# Reading an antibody interface with formate dehydrogenase F4B

The starting design is an antibody Fv modelled against the formate dehydrogenase F4B subunit from Rhizobiaceae. The target sequence may cover just one domain of that subunit.

Starting design: VH: QVQLQQSGPRLVRPSQTLSLTCAISGDSISSEKSTWSWIRQSPSRGLEWLGRTFYDDFWDNDYAVSVKSRITVNPDTSRNQFTLQLNSVTPEDTALYYCARQDSEDEPNAFDYWGQGTLVTVSS VL: QSALTQPASVSGSPGQSITISCTGTSSDIGKYDLLTWYQQHPDKAPKVLLYYVSKRASGVSSRFSGSKSGNTASLTISGLQAEDQADYHCSSNNGDEEWVFGGGTKLTVL

Target: MSTAADIEAYFDLVAAHQRRDPALTPLQAGILSGADLGIATDTRTFARALGIAHALVLRELAALVERDVGIRIIRRDERTMRVFYAFNSDG

Folding the sequences together gives this model.
Amino acid sequence: MSTAADIEAYFDLVAAHQRRDPALTPLQAGILSGADLGIATDTRTFARALGIAHALVLRELAALVERDVGIRIIRRDERTMRVFYAFNSDG
Amino acid sequence: QVQLQQSGPRLVRPSQTLSLTCAISGDSISSEKSTWSWIRQSPSRGLEWLGRTFYDDFWDNDYAVSVKSRITVNPDTSRNQFTLQLNSVTPEDTALYYCARQDSEDEPNAFDYWGQGTLVTVSS
Amino acid sequence: QSALTQPASVSGSPGQSITISCTGTSSDIGKYDLLTWYQQHPDKAPKVLLYYVSKRASGVSSRFSGSKSGNTASLTISGLQAEDQADYHCSSNNGDEEWVFGGGTKLTVL
């Protein structure tokens, strides 16, 4: 996430996700938004883009998957604990 | 056959920076099947994992919370090596330092190859 | 960083069986099957015995077996031999991308 326009688009989409589902935490909505924008579809790429701990992203993704909001786990890399996921906002 | 060969200083004064190097043969530091760690061992605390570097589309690191503010682990792809830099050492950093490979193929998440160890003493 | 608790020492006679425990928390041993056991002889680096709780590393005798119940993992060594005298360490991931080790257990074969 490297420009003011990219940052604005991300936060606009986070707000949109939270309006549709107020139970989402900001980071959960962020995971969905990053996937929508093509910024990240795995936990380590997302953590690096946001400058946050990878373990926090893992915990928030696990909680998000349990909510059945259109996010699916594609694979887990046991070497790095990196989790790849997909999100289809159209359903 | 994978081998890890260590070098680096053995005697360091308090507040200085410890710097160690681990050379890899029989595998590539850029392997997407392995990660590269530093682990130390002391009589008072036993084995302690300190941190790692690895390549997975980009170079990344994980560091133990206890040393996160003072540690850097860097790859050197041209020499097939990786380094430990630990800043602001104290006598509590006195230990036998190992480098180790963590594999994802044969014995996943196990440290299957270790260097010979470098004894580091922090003393004034 | 989570500490894994091991007994400081255990002992046994040749031919007997012994068990070494490794106790963690619901965030590490209780949650993940990434539990690894290492054997370390004097002046040598640790060597993998078991990984994924119970899987034996290549070349490791079937006398070594492992299990887990709740937050406690166990290493069992049957048919003790003199060369089994060593330090034994468990390790796991603590859920925060850190590997943690137990304090180690010194096995004495009498």

Residues are numbered sequentially along each chain, not by an antibody numbering scheme. Every structure and change in binding here is computed, not measured.

The Fv sits on an arginine-rich surface. Heavy-chain CDR-H1 and CDR-H3 gather around R79 in a target loop. In CDR-H2, heavy-chain F54 and F58 lie against target R44, while heavy-chain D56 and D57 pair with target R82 on a strand. Heavy-chain D60 and D62 and light-chain E97 form salt bridges with target R44, which sits on a helix. The light chain also meets target E78 and M81 and the helical residues H54, L58 and R59.

Each trial is compared with the reference, the best design so far, which is initially the starting design.

## 1. Light-chain L34Y+G95I

Light-chain L34Y+G95I gives a better predicted binder and becomes the reference. In CDR-L1, leucine touches target M81, whereas the larger tyrosine reaches both M81 and E78. In CDR-L3, glycine has no lasting contact, and isoleucine grazes target A55 and R59. Covering more surface plausibly helps, but neither substitution can be credited alone.

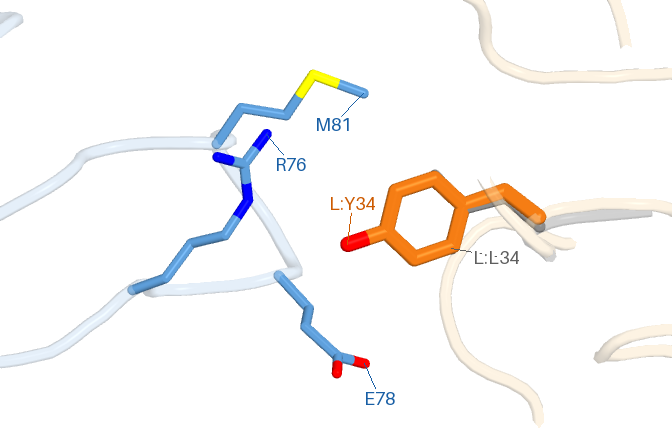
Light-chain L34Y is shown near target R76, E78 and M81, with the old side chain gray, the new one orange and target residues blue. Throughout, dashed lines are the polar contacts of just the one model drawn; the description keeps to bonds found in a majority of the models.

## 2. Heavy-chain S34W+N61E

With heavy-chain S34W+N61E, the Fv is a far poorer predicted binder, so the reference stands. The CDR-H1 serine hydrogen-bonds through its backbone to target R79, and the CDR-H2 asparagine only brushes target R44. The variant cannot be placed reliably on the target. Tryptophan may crowd the loop, but the two effects cannot be separated.

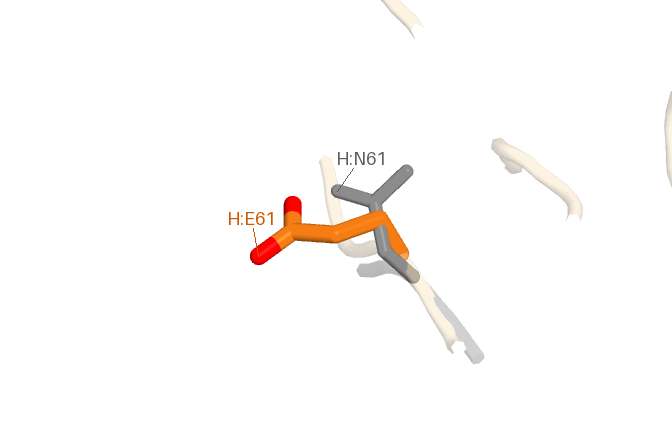
Heavy-chain N61E is laid onto the earlier pose, with no target residue close enough to draw.

## 3. Heavy-chain D56S

Heavy-chain D56S makes a better predicted binder and is carried forward. The CDR-H2 aspartate forms salt bridges with target R79 and R82, but also sits near the negatively charged target D77. Serine gives up those bridges and hydrogen-bonds to R82 through both backbone and side chain. Relief of charge repulsion probably outweighs the lost pairings: even among arginines, an acid can have an unfavorable neighbor.

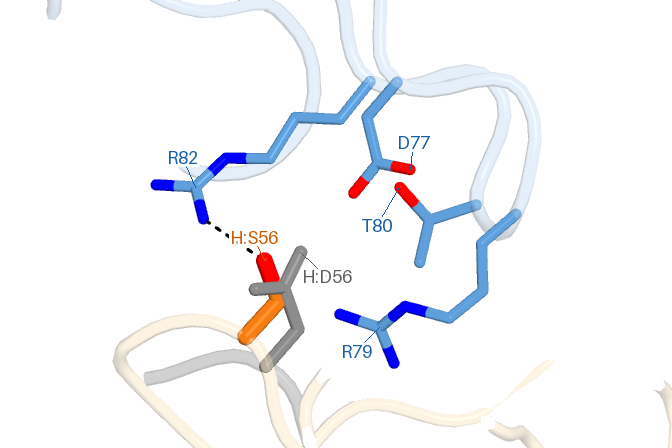
Heavy-chain D56S appears with target D77, R79, T80 and R82.

## 4. Heavy-chain R52Y

A far poorer predicted binder results from heavy-chain R52Y, which is dropped. The CDR-H2 arginine hydrogen-bonds to the backbone of target R79, while lying near the like-charged target R44. With tyrosine, no dependable pose emerges. A broad, rigid ring may not fit where a flexible side chain does.

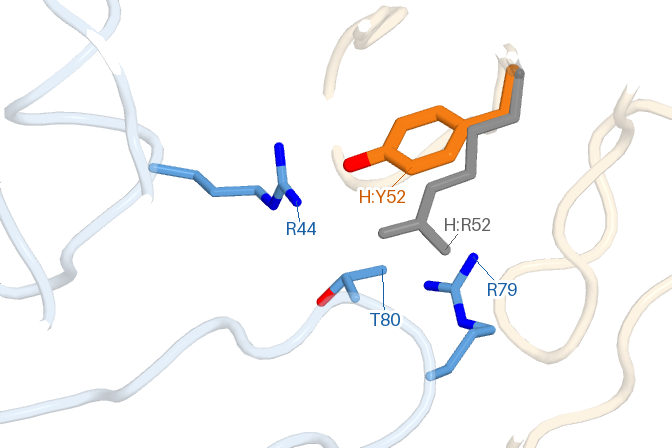
Heavy-chain R52Y is overlaid on the earlier pose beside target R44, R79 and T80.

## 5. Heavy-chain S34D + light-chain Y34K

Combining heavy-chain S34D + light-chain Y34K yields a much poorer predicted binder, and neither is kept. Charges replace a serine whose backbone bonds to target R79 and a tyrosine that rests on target M81. Burying either charge could be costly, but the variant's placement is too uncertain to reveal the cause.

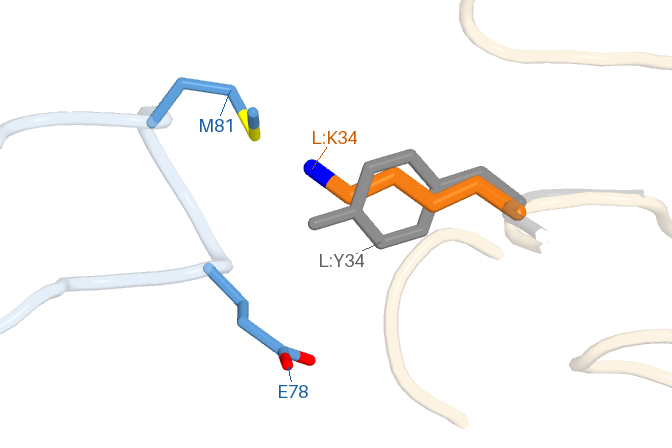
Light-chain Y34K is laid onto the earlier pose near target E78 and M81.

## 6. Heavy-chain W59V

The heavy-chain W59V variant is a poorer predicted binder and is set aside. Both residues make the same backbone hydrogen bond to target R48, so direct contacts do not explain the result. Nearby, heavy-chain D57 stops packing against target R82, suggesting that tryptophan helps shape CDR-H2.

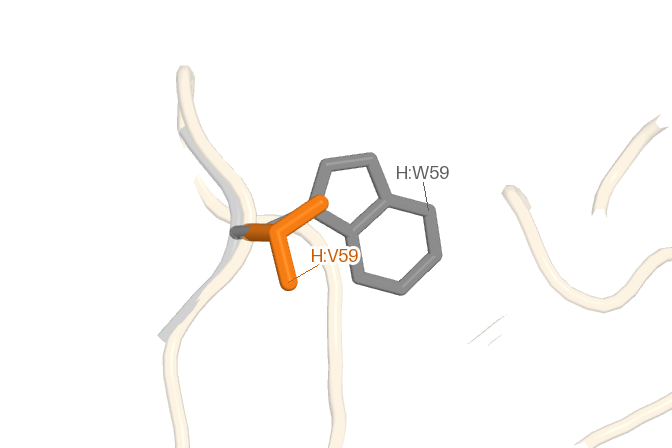
Heavy-chain W59V is shown with no target residue in drawing range.

## 7. Heavy-chain F58E

Heavy-chain F58E produces a poorer predicted binder, leaving the reference unchanged. The CDR-H2 phenylalanine lies across target R44, T45 and R48. Glutamate contacts only R48, forming a salt bridge, and heavy-chain D60 gains one there too. Meanwhile, heavy-chain D57 loses its packing against target R82, and heavy-chain W59 loses its bond to target R48. The new charge pairs apparently cannot replace the ring's broad contact.

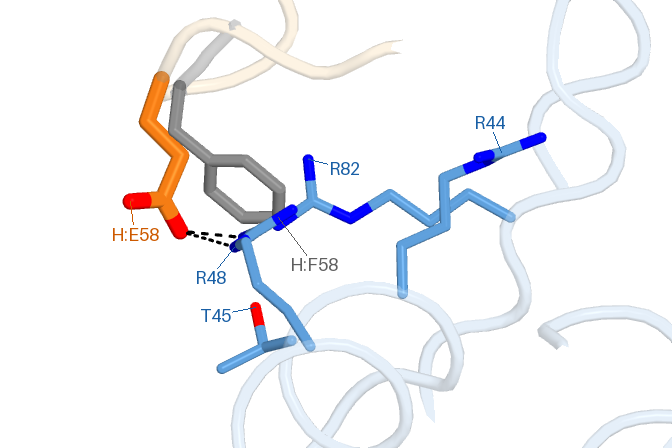
Heavy-chain F58E appears with target R44, T45, R48 and R82.

## 8. Heavy-chain F54Y

With heavy-chain F54Y, the design is a far poorer predicted binder and is discarded. This CDR-H2 phenylalanine nestles against target R44 and T80. Tyrosine adds only a hydroxyl, yet the complex can no longer be modelled with confidence. The site may lack room or a hydrogen-bond partner for that group.

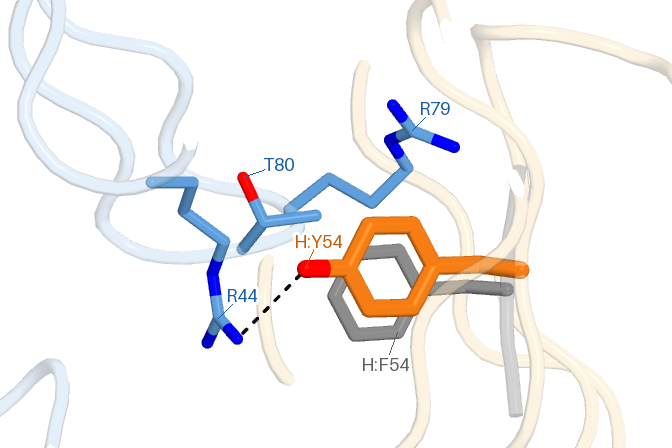
Heavy-chain F54Y is shown beside target R44, R79 and T80.

## 9. Heavy-chain D60G

Heavy-chain D60G is a poorer predicted binder and is not retained. The CDR-H2 aspartate pairs with target R44, while glycine makes no persistent contact. The pose shifts, and contacts with target R48, L58 and R82 are lost elsewhere. The salt bridge may help position the Fv, although glycine's flexibility could also matter.

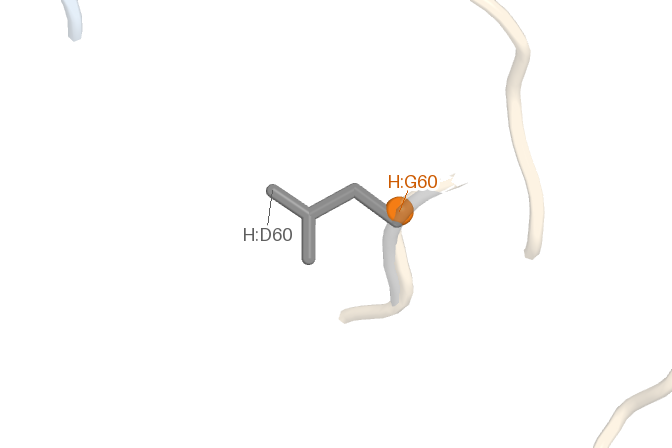
Heavy-chain D60G is shown with the old binder laid onto the new pose and no target residue near enough to draw.

## 10. Heavy-chain F58D

A poorer predicted binder comes from heavy-chain F58D, so phenylalanine stays. In place of the ring's contact with target R44, T45 and R48, aspartate merely skims R48. Heavy-chain D60 again gains a salt bridge to that arginine, and heavy-chain W59 again loses its bond to it. Both acids thus suggest that this position needs packing more than charge.

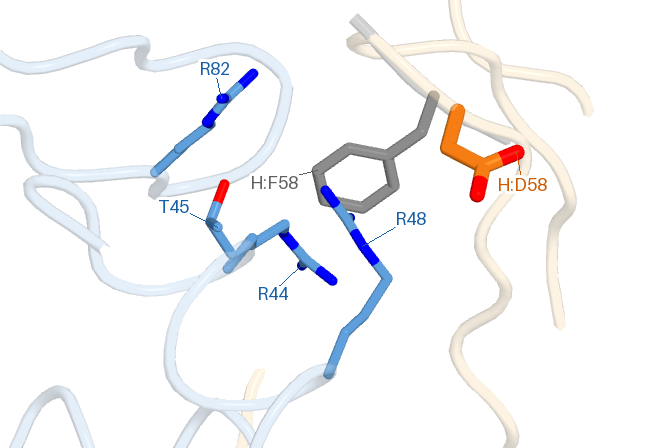
Heavy-chain F58D is drawn with target R44, T45, R48 and R82.

## 11. Light-chain Y52H+E97L

Light-chain Y52H+E97L gives a comparable predicted binder, and the reference stays. In CDR-L2, histidine loses tyrosine's hydrogen bond to target E78. In CDR-L3, leucine loses glutamate's salt bridge to target R44 and hydrogen bonds to H54 and A55, but still lies against H54, A55, L58 and M81. Light-chain I95 gains packing against target R59. Either packing compensates, or those polar bonds contribute little overall.

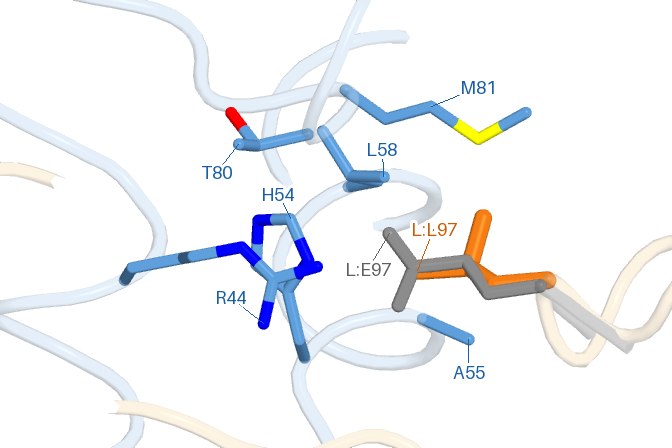
Light-chain E97L appears among target R44, H54, A55, L58, T80 and M81.

## 12. Light-chain E97P

The light-chain E97P variant is about as good a predicted binder as the reference and is not adopted. Proline gives up glutamate's polar bonds and packing, only grazing target R44, while light-chain I95 gains contact with target M81. A residue with many contacts can therefore be replaceable, perhaps because its bonds barely repay the cost of shedding water.

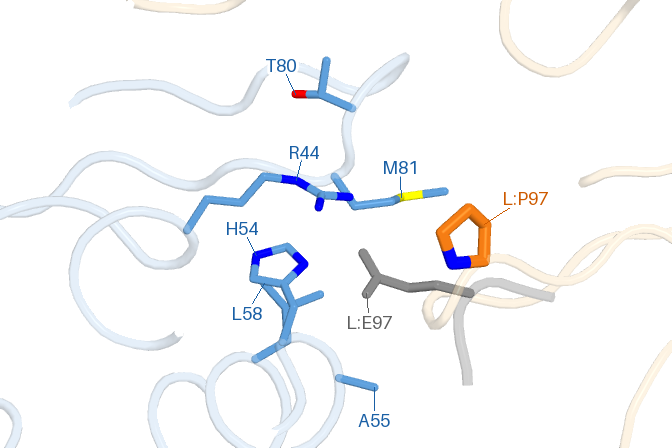
Light-chain E97P is shown with target R44, H54, A55, L58, T80 and M81.

## 13. Heavy-chain S34D+D57W

Heavy-chain S34D+D57W makes a far poorer predicted binder and is dropped. The serine's backbone bond to target R79 disappears, as do the CDR-H2 aspartate's salt bridge and packing with target R82. The Fv adopts a different pose, in which neither new residue holds a steady contact. Either substitution, or both, could be responsible.

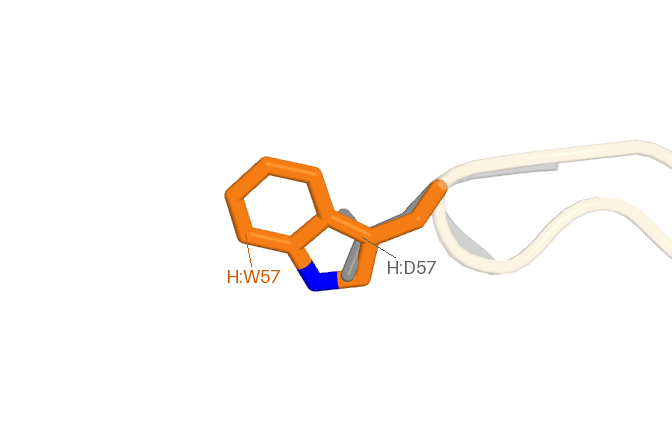
Heavy-chain D57W is shown with the old binder overlaid on the new pose and no target residue within drawing range.

## 14. Heavy-chain R52N

With heavy-chain R52N, the Fv is a roughly equal predicted binder, and the reference holds. Asparagine has no lasting target contact, removing both the bond to the backbone of target R79 and the like-charge approach to target R44. These effects may cancel. The outcome of R52Y therefore more likely reflects the added ring than the missing arginine.

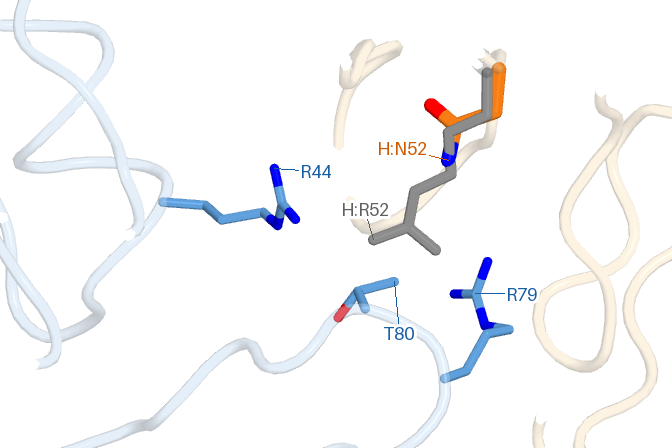
Heavy-chain R52N appears beside target R44, R79 and T80.

## 15. Heavy-chain W59E

Heavy-chain W59E yields a much poorer predicted binder and is discarded. Tryptophan bonds to target R48 through its backbone, which glutamate could also do, yet the variant has no trustworthy pose. Together with W59V, this suggests a structural role that a small hydrophobic residue fills partly and a charged one fills badly.

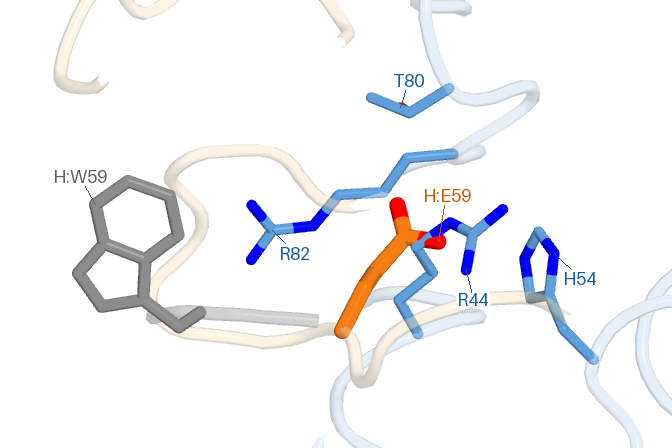
Heavy-chain W59E is laid onto the earlier pose with target R44, H54, T80 and R82.

## 16. Light-chain N93L

Light-chain N93L is a better predicted binder and becomes the reference. The CDR-L3 asparagine scarcely reaches target M81, whereas leucine packs against it. Light-chain Y34 also gains a hydrogen bond to target E78, while heavy-chain Q102 loses one to the backbone of target R79. Giving methionine a nonpolar neighbor is the likely benefit.

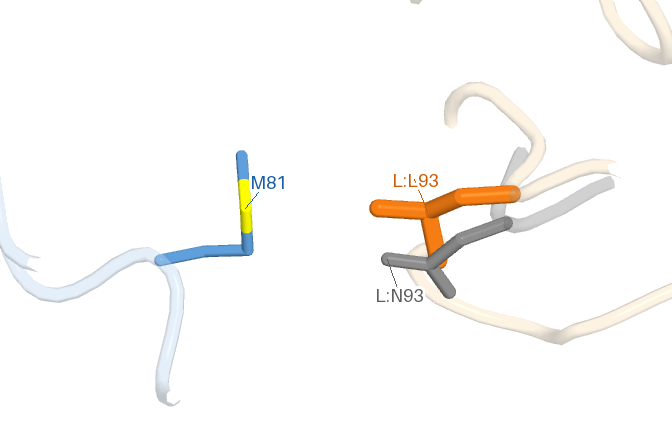
Light-chain N93L is shown next to target M81.

## 17. Heavy-chain S31I+S56T

A far poorer predicted binder follows from heavy-chain S31I+S56T, so both serines stay. In CDR-H1, isoleucine loses serine's faint contact with target R79. Threonine loses the hydrogen bonds to target R82 and only brushes R79, T80 and R82. Heavy-chain D57 also loses its packing against R82, and light-chain Y34 its bond to target E78. Threonine's extra methyl may disturb the local geometry, but its effect is not isolated.

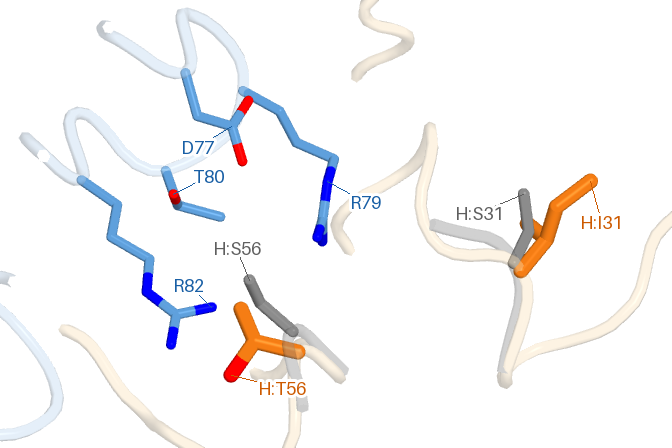
Heavy-chain S31I+S56T appears with target D77, R79, T80 and R82.

## 18. Heavy-chain S34E + light-chain E97F

Heavy-chain S34E + light-chain E97F gives a poorer predicted binder and is not kept. The new glutamate preserves the backbone bond to target R79. Phenylalanine rests against target A55, L58 and M81 but forfeits the polar bonds to R44, H54 and A55, and light-chain Y32 loses contact with M81. Since light-chain position 97 tolerates other changes, S34E is a plausible cause, though the ring's bulk could also hurt.

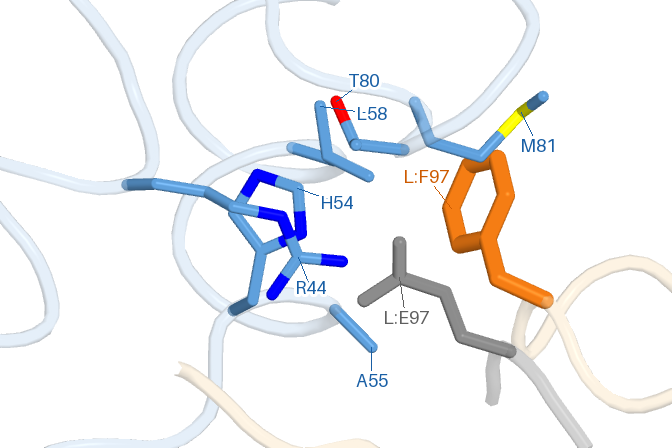
Light-chain E97F is drawn among target R44, H54, A55, L58, T80 and M81.

## The final design and what this target favors

The best design is the reference from trial 16, carrying heavy-chain D56S and light-chain L34Y+N93L+G95I. It is a far better predicted binder than the start, and its interface is modelled with confidence.

Final design: VH: QVQLQQSGPRLVRPSQTLSLTCAISGDSISSEKSTWSWIRQSPSRGLEWLGRTFYSDFWDNDYAVSVKSRITVNPDTSRNQFTLQLNSVTPEDTALYYCARQDSEDEPNAFDYWGQGTLVTVSS VL: QSALTQPASVSGSPGQSITISCTGTSSDIGKYDYLTWYQQHPDKAPKVLLYYVSKRASGVSSRFSGSKSGNTASLTISGLQAEDQADYHCSSLNIDEEWVFGGGTKLTVL

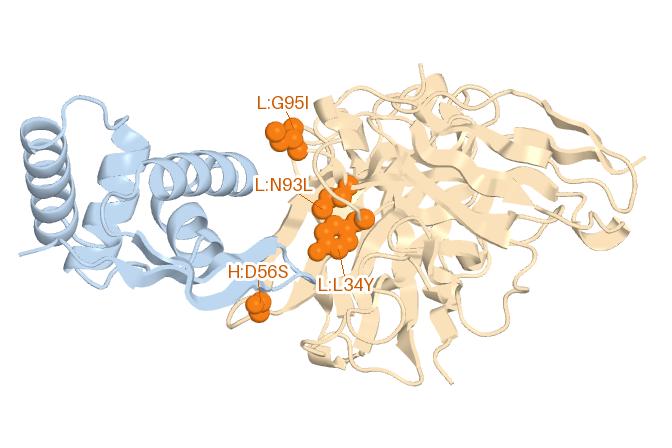
The whole final complex shows the target in pale blue, the binder in pale orange and side chains that differ from the start as orange spheres.

On the heavy chain, the predictions favor phenylalanines at 54 and 58 against target R44, aspartate at 60 to pair with it, and tryptophan at 59, probably as loop support. Near target D77 and R82, they favor a small, neutral hydrogen-bonding serine at heavy-chain 56, beside the retained D57. Target R79 is held largely by backbone bonds from CDR-H1 and CDR-H2.

On the light chain, they favor nonpolar packing around target M81, most clearly from leucine at 93, with Y34 and I95 supported as a pair. Light-chain position 97 is fairly permissive despite its many contacts.

The predictions disfavor tyrosine at heavy-chain 52 or 54, acids at 58 or 59, and glycine at 60. Heavy-chain S34 is safest left alone, since every variant changing it is a poorer predicted binder, although each carries a second substitution. Despite this target's many arginines, the predictions reward well-fitted packing over added negative charge.